# Shaping a nanobody against a DUF1844 protein

The target is a DUF1844 domain-containing protein from the PVC group of bacteria, possibly one domain of a longer chain. The site spans two helical stretches, the N-terminus and a loop.

Target sequence: MPEASFSFFVTTLAMQATIALGDVPEPQTNKSQENLPQAKFIVDTLGMLQEKTKGNLTQEEAALIEGVLYELRMSYVQKTGGKK

Starting nanobody: QVQLVETGGGLVQAGGSLRLSCAASGNISDAQYLGWYRQAPGKQRELVAAIDFFGNAKYADSVQGRFTISRDNAKNAVYLQMNSLTPEDTAVYFCNAIFFEYSPGRLFKDYWGQGTQVTVSS

The predicted pose of the binder on its target:
Amino acid sequence: MPEASFSFFVTTLAMQATIALGDVPEPQTNKSQENLPQAKFIVDTLGMLQEKTKGNLTQEEAALIEGVLYELRMSYVQKTGGKK
Amino acid sequence: QVQLVETGGGLVQAGGSLRLSCAASGNISDAQYLGWYRQAPGKQRELVAAIDFFGNAKYADSVQGRFTISRDNAKNAVYLQMNSLTPEDTAVYFCNAIFFEYSPGRLFKDYWGQGTQVTVSS
Repeated sequence: MPEASFSFFVTTLAMQATIALGDVPEPQTNKSQENLPQAKFIVDTLGMLQEKTKGNLTQEEAALIEGVLYELRMSYVQKTGGKK
Repeated sequence: QVQLVETGGGLVQAGGSLRLSCAASGNISDAQYLGWYRQAPGKQRELVAAIDFFGNAKYADSVQGRFTISRDNAKNAVYLQMNSLTPEDTAVYFCNAIFFEYSPGRLFKDYWGQGTQVTVSS
């Protein structure tokens, strides 16, 4: 079990969002499938965590969640054709 | 760079069992997603089992109840226990690992082994 950290928690949520965006196949269907409502929920959760932790993150932690949010939001927008 | 090496493949009679092992050069405790894929001649590669960071495993319907994926972070390895094998399980089996490796436009990078042949005779 890796050490519990803000950074690892953020990357774990990012992986779940990546799956929900359809970028990793699910074993039962053996296909990449989108669950865009779930992806939005996870991305919004990360955004809330960023706000709740503002002022309490290391420089590296802040850069990580900022980069993760940017990439996930870009992917979400592309999957939805620009609708939020 | 992460290198993955599969072992444990071979010839087995129908109804038999095999345990595949995948050794990693990187620390698999950092992997966010680990999986076993297989590819039979003339077919598309398919994901047969996956295990997430928390140890939650998921399986293709065709192997559910017969195959078990596991990870052993202390031994830096991932395993696939295959029971009740049938000729339809004959394929090259590949280990796959997904790590967080951020670069612009990408959050994750996947790594693949070279594969190990499993042949199930009737």

Numbering runs sequentially along each chain, without an antibody scheme. All structures and changes in binding here come from computation, not from measurement.

## CDR3 and the target's helices

Q: Trial 1 makes the replacement S103I in the binder's CDR3. What follows?

A: Predicted binding is essentially unchanged, and the starting design stays. Serine and isoleucine alike only graze target E71, so the larger side chain seems to find nothing to grip.

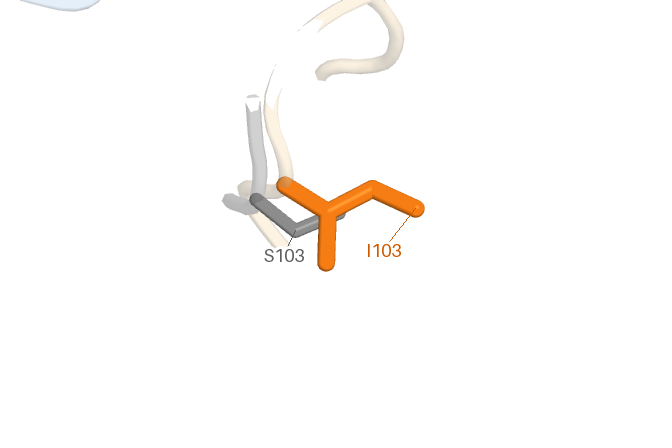
S103I, with no target residue near enough to draw; close-ups show the old side chain in gray, the new in orange and target residues in blue. Dashes in these pictures mark polar contacts in a single prediction; a bond that most other predictions lack is treated as absent in the text.

Q: What about S103G, in trial 2?

A: Predicted binding is weaker. The faint contact with target E71 persists, so contacts do not explain this. Glycine may make the loop too flexible.

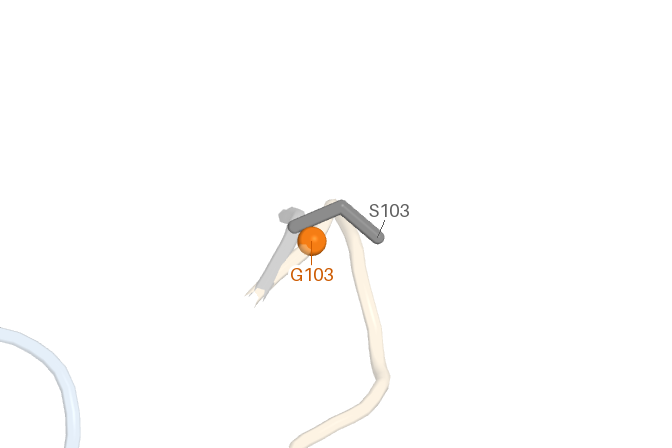
S103G, with no target residue close enough to show.

Q: Trial 3 moves next door with Y102V. How does it fare?

A: Predicted binding is much weaker. The binder's tyrosine lies against target G67 and E71, and with valine no reliable pose emerges. Glycine leaves a flat patch on a helix, which a ring probably covers better than a short, branched side chain.

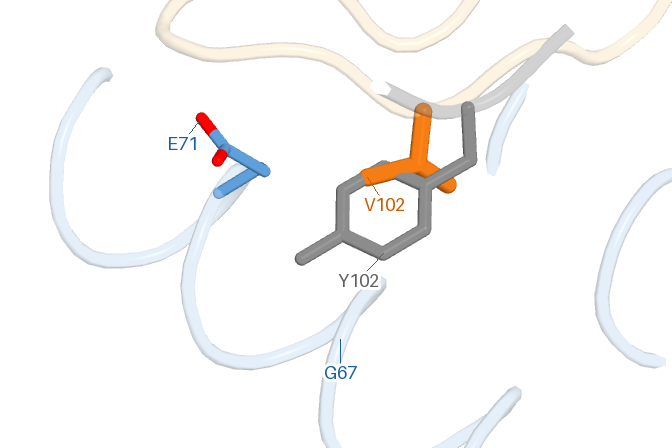
Y102V beside target G67 and E71.

Q: What does L107T, also in CDR3, do in trial 4?

A: It greatly weakens predicted binding. Leucine nestles against target V68, E71 and L72, while the threonine variant cannot be placed with confidence. A shorter, more polar side chain is probably a poor match for this largely greasy patch.

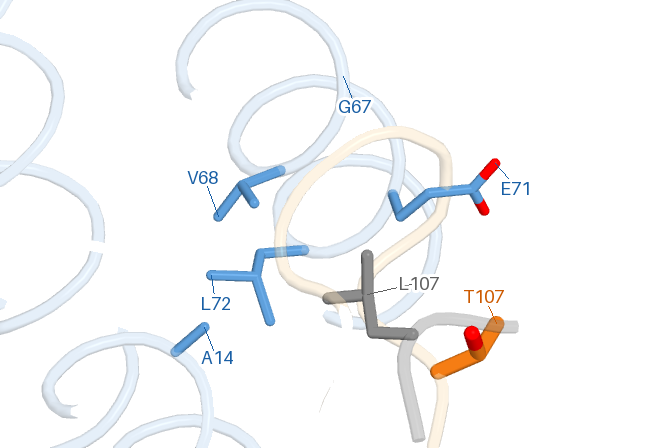
L107T laid onto the earlier design's pose, with target A14, G67, V68, E71 and L72.

Q: Trial 5 swaps one hydrophobic CDR3 residue for another, F100L. With what result?

A: Much weaker predicted binding. Phenylalanine bridges both helical stretches, touching target T11, L64 and V68, and leucine yields no dependable pose. The position appears to need a ring's breadth as well as hydrophobicity.

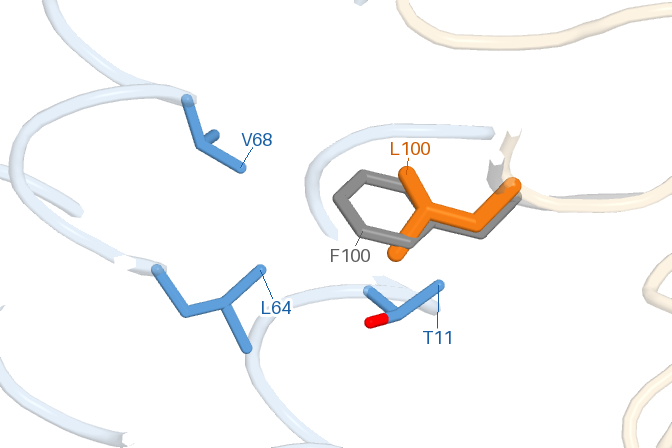
F100L with target T11, L64 and V68.

## The CDRs across the helical face

Q: Trial 6 combines F53L and Y59H in CDR2 with F108L in CDR3. What happens?

A: Predicted binding weakens. Binder L53 keeps target F8 but loses P2, and L108 keeps M15 and T18 but loses A14. Binder I98 also leaves M15. H59 skims the target's loop much as tyrosine does. Thinner hydrophobic coverage is a plausible cause, though no single replacement can be blamed.

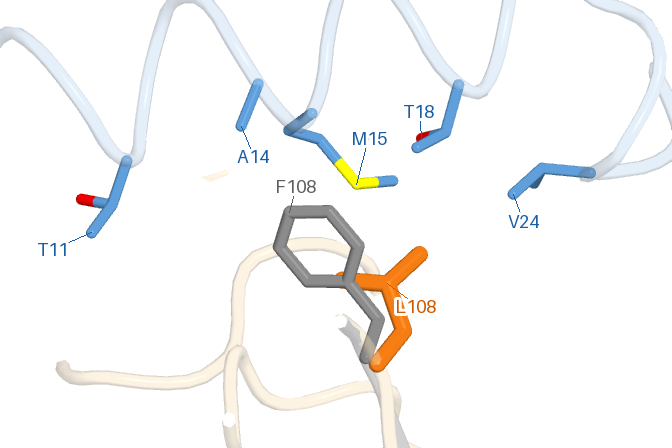
F108L among target T11, A14, M15, T18 and V24.

Q: How does Q32N, in CDR1, fare in trial 7?

A: Predicted binding is weaker. Glutamine hydrogen-bonds to target T11 and rests on M15; asparagine, one carbon shorter, merely brushes T11. Binder F54 and D110 pick up target F8 and P25, but apparently this does not make up for the lost reach.

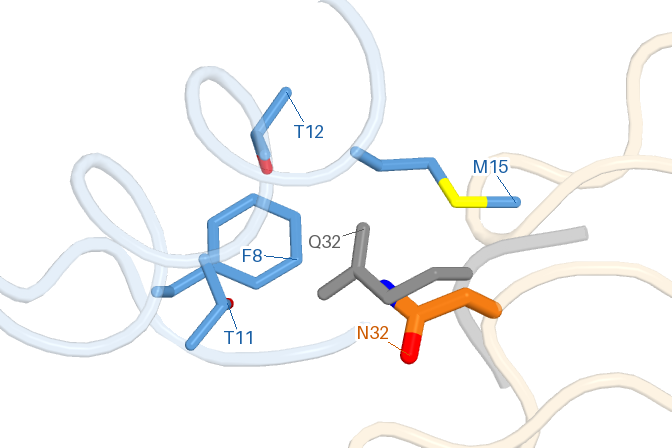
Q32N near target F8, T11, T12 and M15.

Q: Trial 8 joins Y59L in CDR2 to Y102I and L107G in CDR3. What is the effect?

A: Predicted binding becomes far weaker, and the pose is uncertain. Binder Y59 has only a glancing contact with target Q28 to lose, but Y102 and L107 both lean on the helix around E71. Their loss is the likelier cause, given trials 3 and 4.

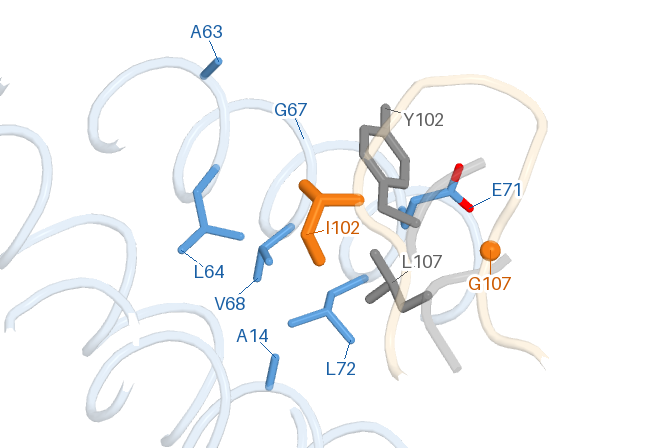
Y102I and L107G by target L64, G67, V68, E71 and L72.

Q: And Q32F, N56G and Y102A, one in each CDR, in trial 9?

A: Together they weaken predicted binding. Binder F32 covers target F8, T11 and T12 but gives up the hydrogen bond, and A102 has no lasting contact. Position 56 stays clear of the target either way. The penalty is milder than with Y102V alone, so size at 102 may not be the whole story, though the accompanying replacements blur the comparison.

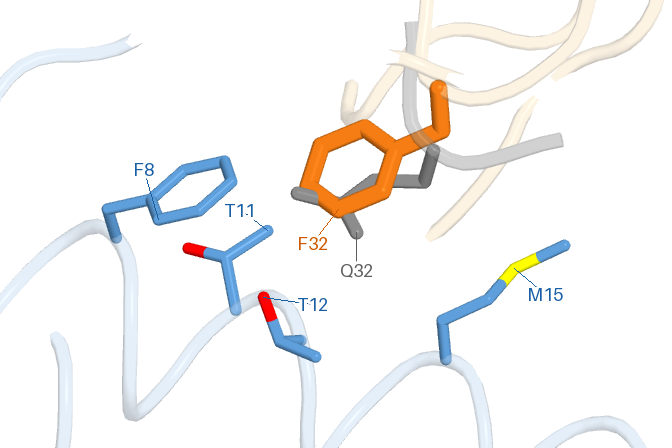
Q32F against target F8, T11, T12 and M15.

Q: Trial 10 returns to CDR3 with P104A. What changes?

A: Predicted binding gets weaker. Proline only grazes target E71, and alanine makes no consistent contact. So small a loss suggests that proline's real role is to stiffen the turn between binder Y102 and L107.

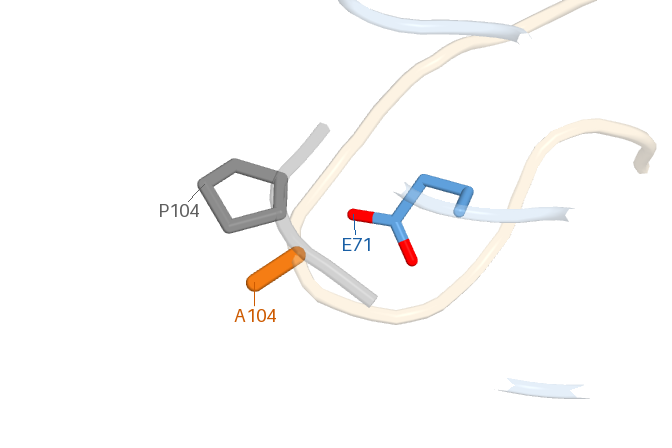
P104A near target E71.

## CDR2 and the target's loop

Q: What comes of trial 11, with K58F in CDR2 and F100Y and R106T in CDR3?

A: Predicted binding is stronger, and all three replacements are carried into the best design so far. Binder position 58 trades a salt bridge with target E26 for contact with Q28. Y100 keeps a ring against T11, L64 and V68, while T106, like arginine, hardly meets E71. The gain cannot be assigned to one replacement, but the salt bridge looks dispensable.

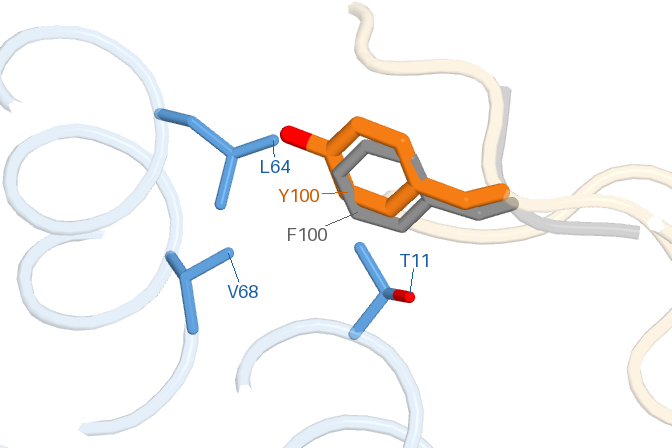
F100Y with target T11, L64 and V68.

Q: Trial 12 changes the new phenylalanine with F58S. Which way does it go?

A: Predicted binding is far stronger, making this the best design so far. Serine keeps the contact with target Q28 and adds a hydrogen bond to its backbone. Binder A50 now touches Q28 too, and N56 forms a backbone hydrogen bond with it. A small polar side chain seems to let the target's loop settle closer against CDR2.

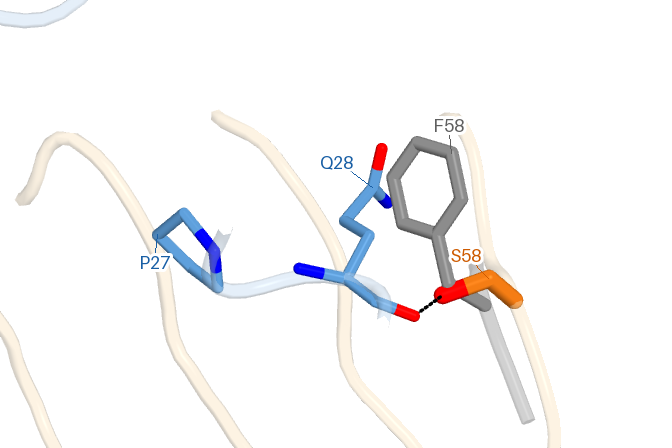
F58S beside target P27 and Q28.

Q: What does D52Y, also in CDR2, do in trial 13?

A: It makes predicted binding much weaker. Aspartate just skims target Q28, whereas tyrosine reaches I19. Although binder Q32 gains contact with T11, Y33 loses Q28 and its hydrogen bond to Q16, and framework L47 loses T29. The bulky ring may wedge the surfaces apart.

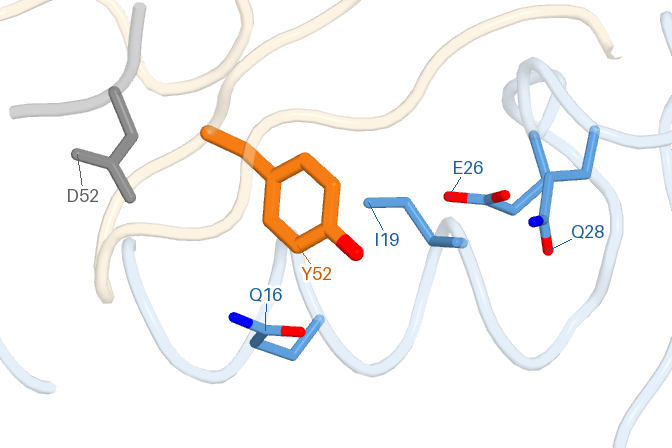
D52Y among target Q16, I19, E26 and Q28.

## Around the target's first helix

Q: Trial 14 brings Y33L in CDR1 together with I98F and Y102K in CDR3. What results?

A: Far weaker predicted binding. Binder Y33 touches target M15, P27 and Q28 and hydrogen-bonds to Q16; leucine holds none of these. F98 keeps M15 but exchanges P27 for V24, and binder L47 and A50 lose their hold on the loop. K102 turns tyrosine's hydrogen bond to E71 into a salt bridge, and F54 gains T12. Losing the loop probably outweighs these gains, though the replacements cannot be separated.

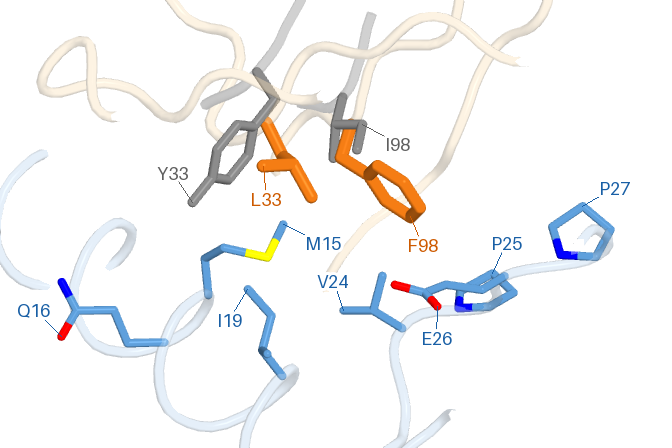
Y33L and I98F near target M15, Q16, V24 and P27.

Q: How do Q32F, S58K and Y102R fare in trial 15?

A: Predicted binding is again much weaker. In the best design so far, binder Q32 hydrogen-bonds to target T11 and T12; phenylalanine spreads over F8, T11, T12 and M15 but cannot form those bonds. K58 still touches Q28 without bonding to its backbone, and binder Y33 and L47 lose contacts, including those to Q28 and T29. R102 forms a salt bridge with E71, which does not rescue the combination.

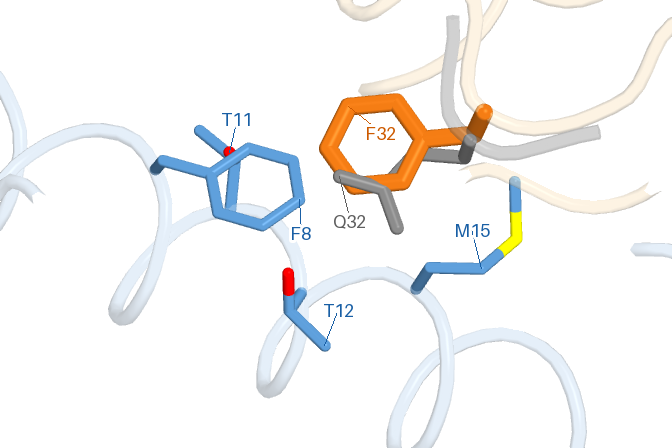
Q32F with target F8, T11, T12 and M15.

Q: What about Q32T alone, in trial 16?

A: Predicted binding turns far weaker. Threonine only brushes target T11 and M15, losing glutamine's hydrogen bonds, and neighbouring binder Y33 lets go of M15, Q16 and Q28. Binder Y37 gains a bond to the P27 backbone and F53 reaches M15, apparently to little avail. As with asparagine, polarity without length seems insufficient.

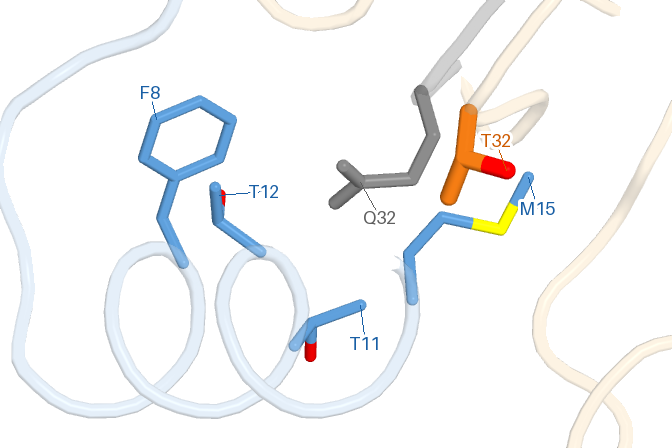
Q32T facing target F8, T11, T12 and M15.

Q: What does F53I, in CDR2, do in trial 17?

A: It weakens predicted binding. Phenylalanine spans target P2, F8 and T12, while isoleucine retains only P2 and F8. Binder F54 gains F8, but Q32 sits less snugly against T12. As with leucine in trial 6, the smaller side chain seems to cover too little.

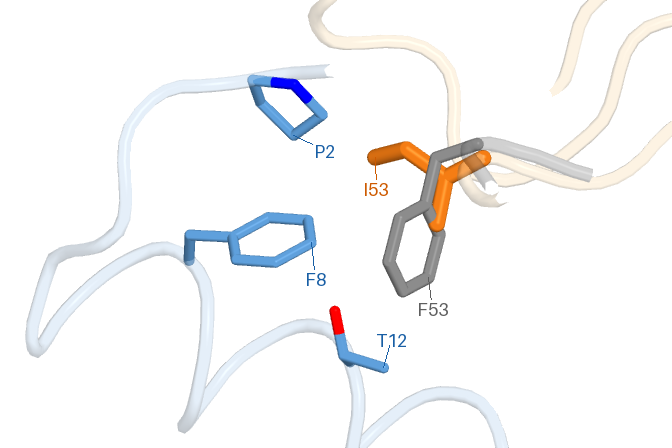
F53I beside target P2, F8 and T12.

## The whole interface

The best design overall comes from trial 12 and differs from the start by K58S, F100Y and R106T. Its predicted binding is far stronger, and its interface is modelled with confidence.

Final nanobody: QVQLVETGGGLVQAGGSLRLSCAASGNISDAQYLGWYRQAPGKQRELVAAIDFFGNASYADSVQGRFTISRDNAKNAVYLQMNSLTPEDTAVYFCNAIFYEYSPGTLFKDYWGQGTQVTVSS

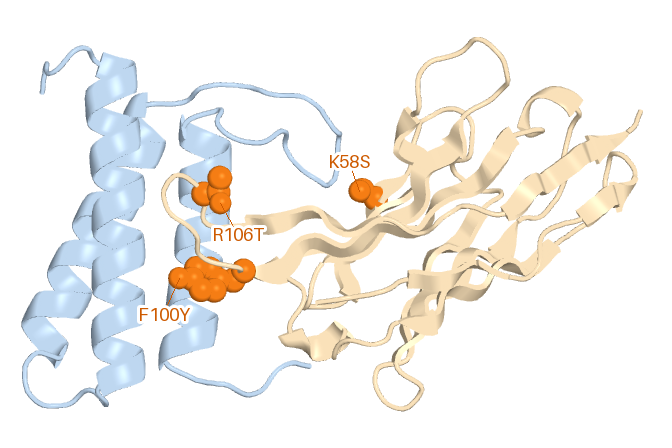
The final complex, with the target pale blue, the binder pale orange and side chains that differ from the start as orange spheres.

What does this target want? On the helices, the predictions favor broad hydrophobic coverage: aromatic rings at binder positions 100 and 102, leucine at 107 against target V68 and L72, and phenylalanine at 53 over target F8. Binder I98 and F108 cover target M15, though both are changed only in combinations.

The predictions also favor well-placed polar groups. Binder Q32 is long enough to bond with target T11 and T12, Y33 links target Q16 to the loop, and small S58 bonds to the backbone of target Q28. Framework Y37 and L47 extend that hold to target N30.

They disfavor shortening these anchoring side chains, adding tyrosine's bulk at binder position 52, and loosening CDR3 with glycine at 103 or the loss of P104. Designs that trade Y102 for a salt bridge also fare poorly, although other replacements accompany that trade. Above all, a new contact appears to be worth little if it costs the grip on the target's loop around Q28.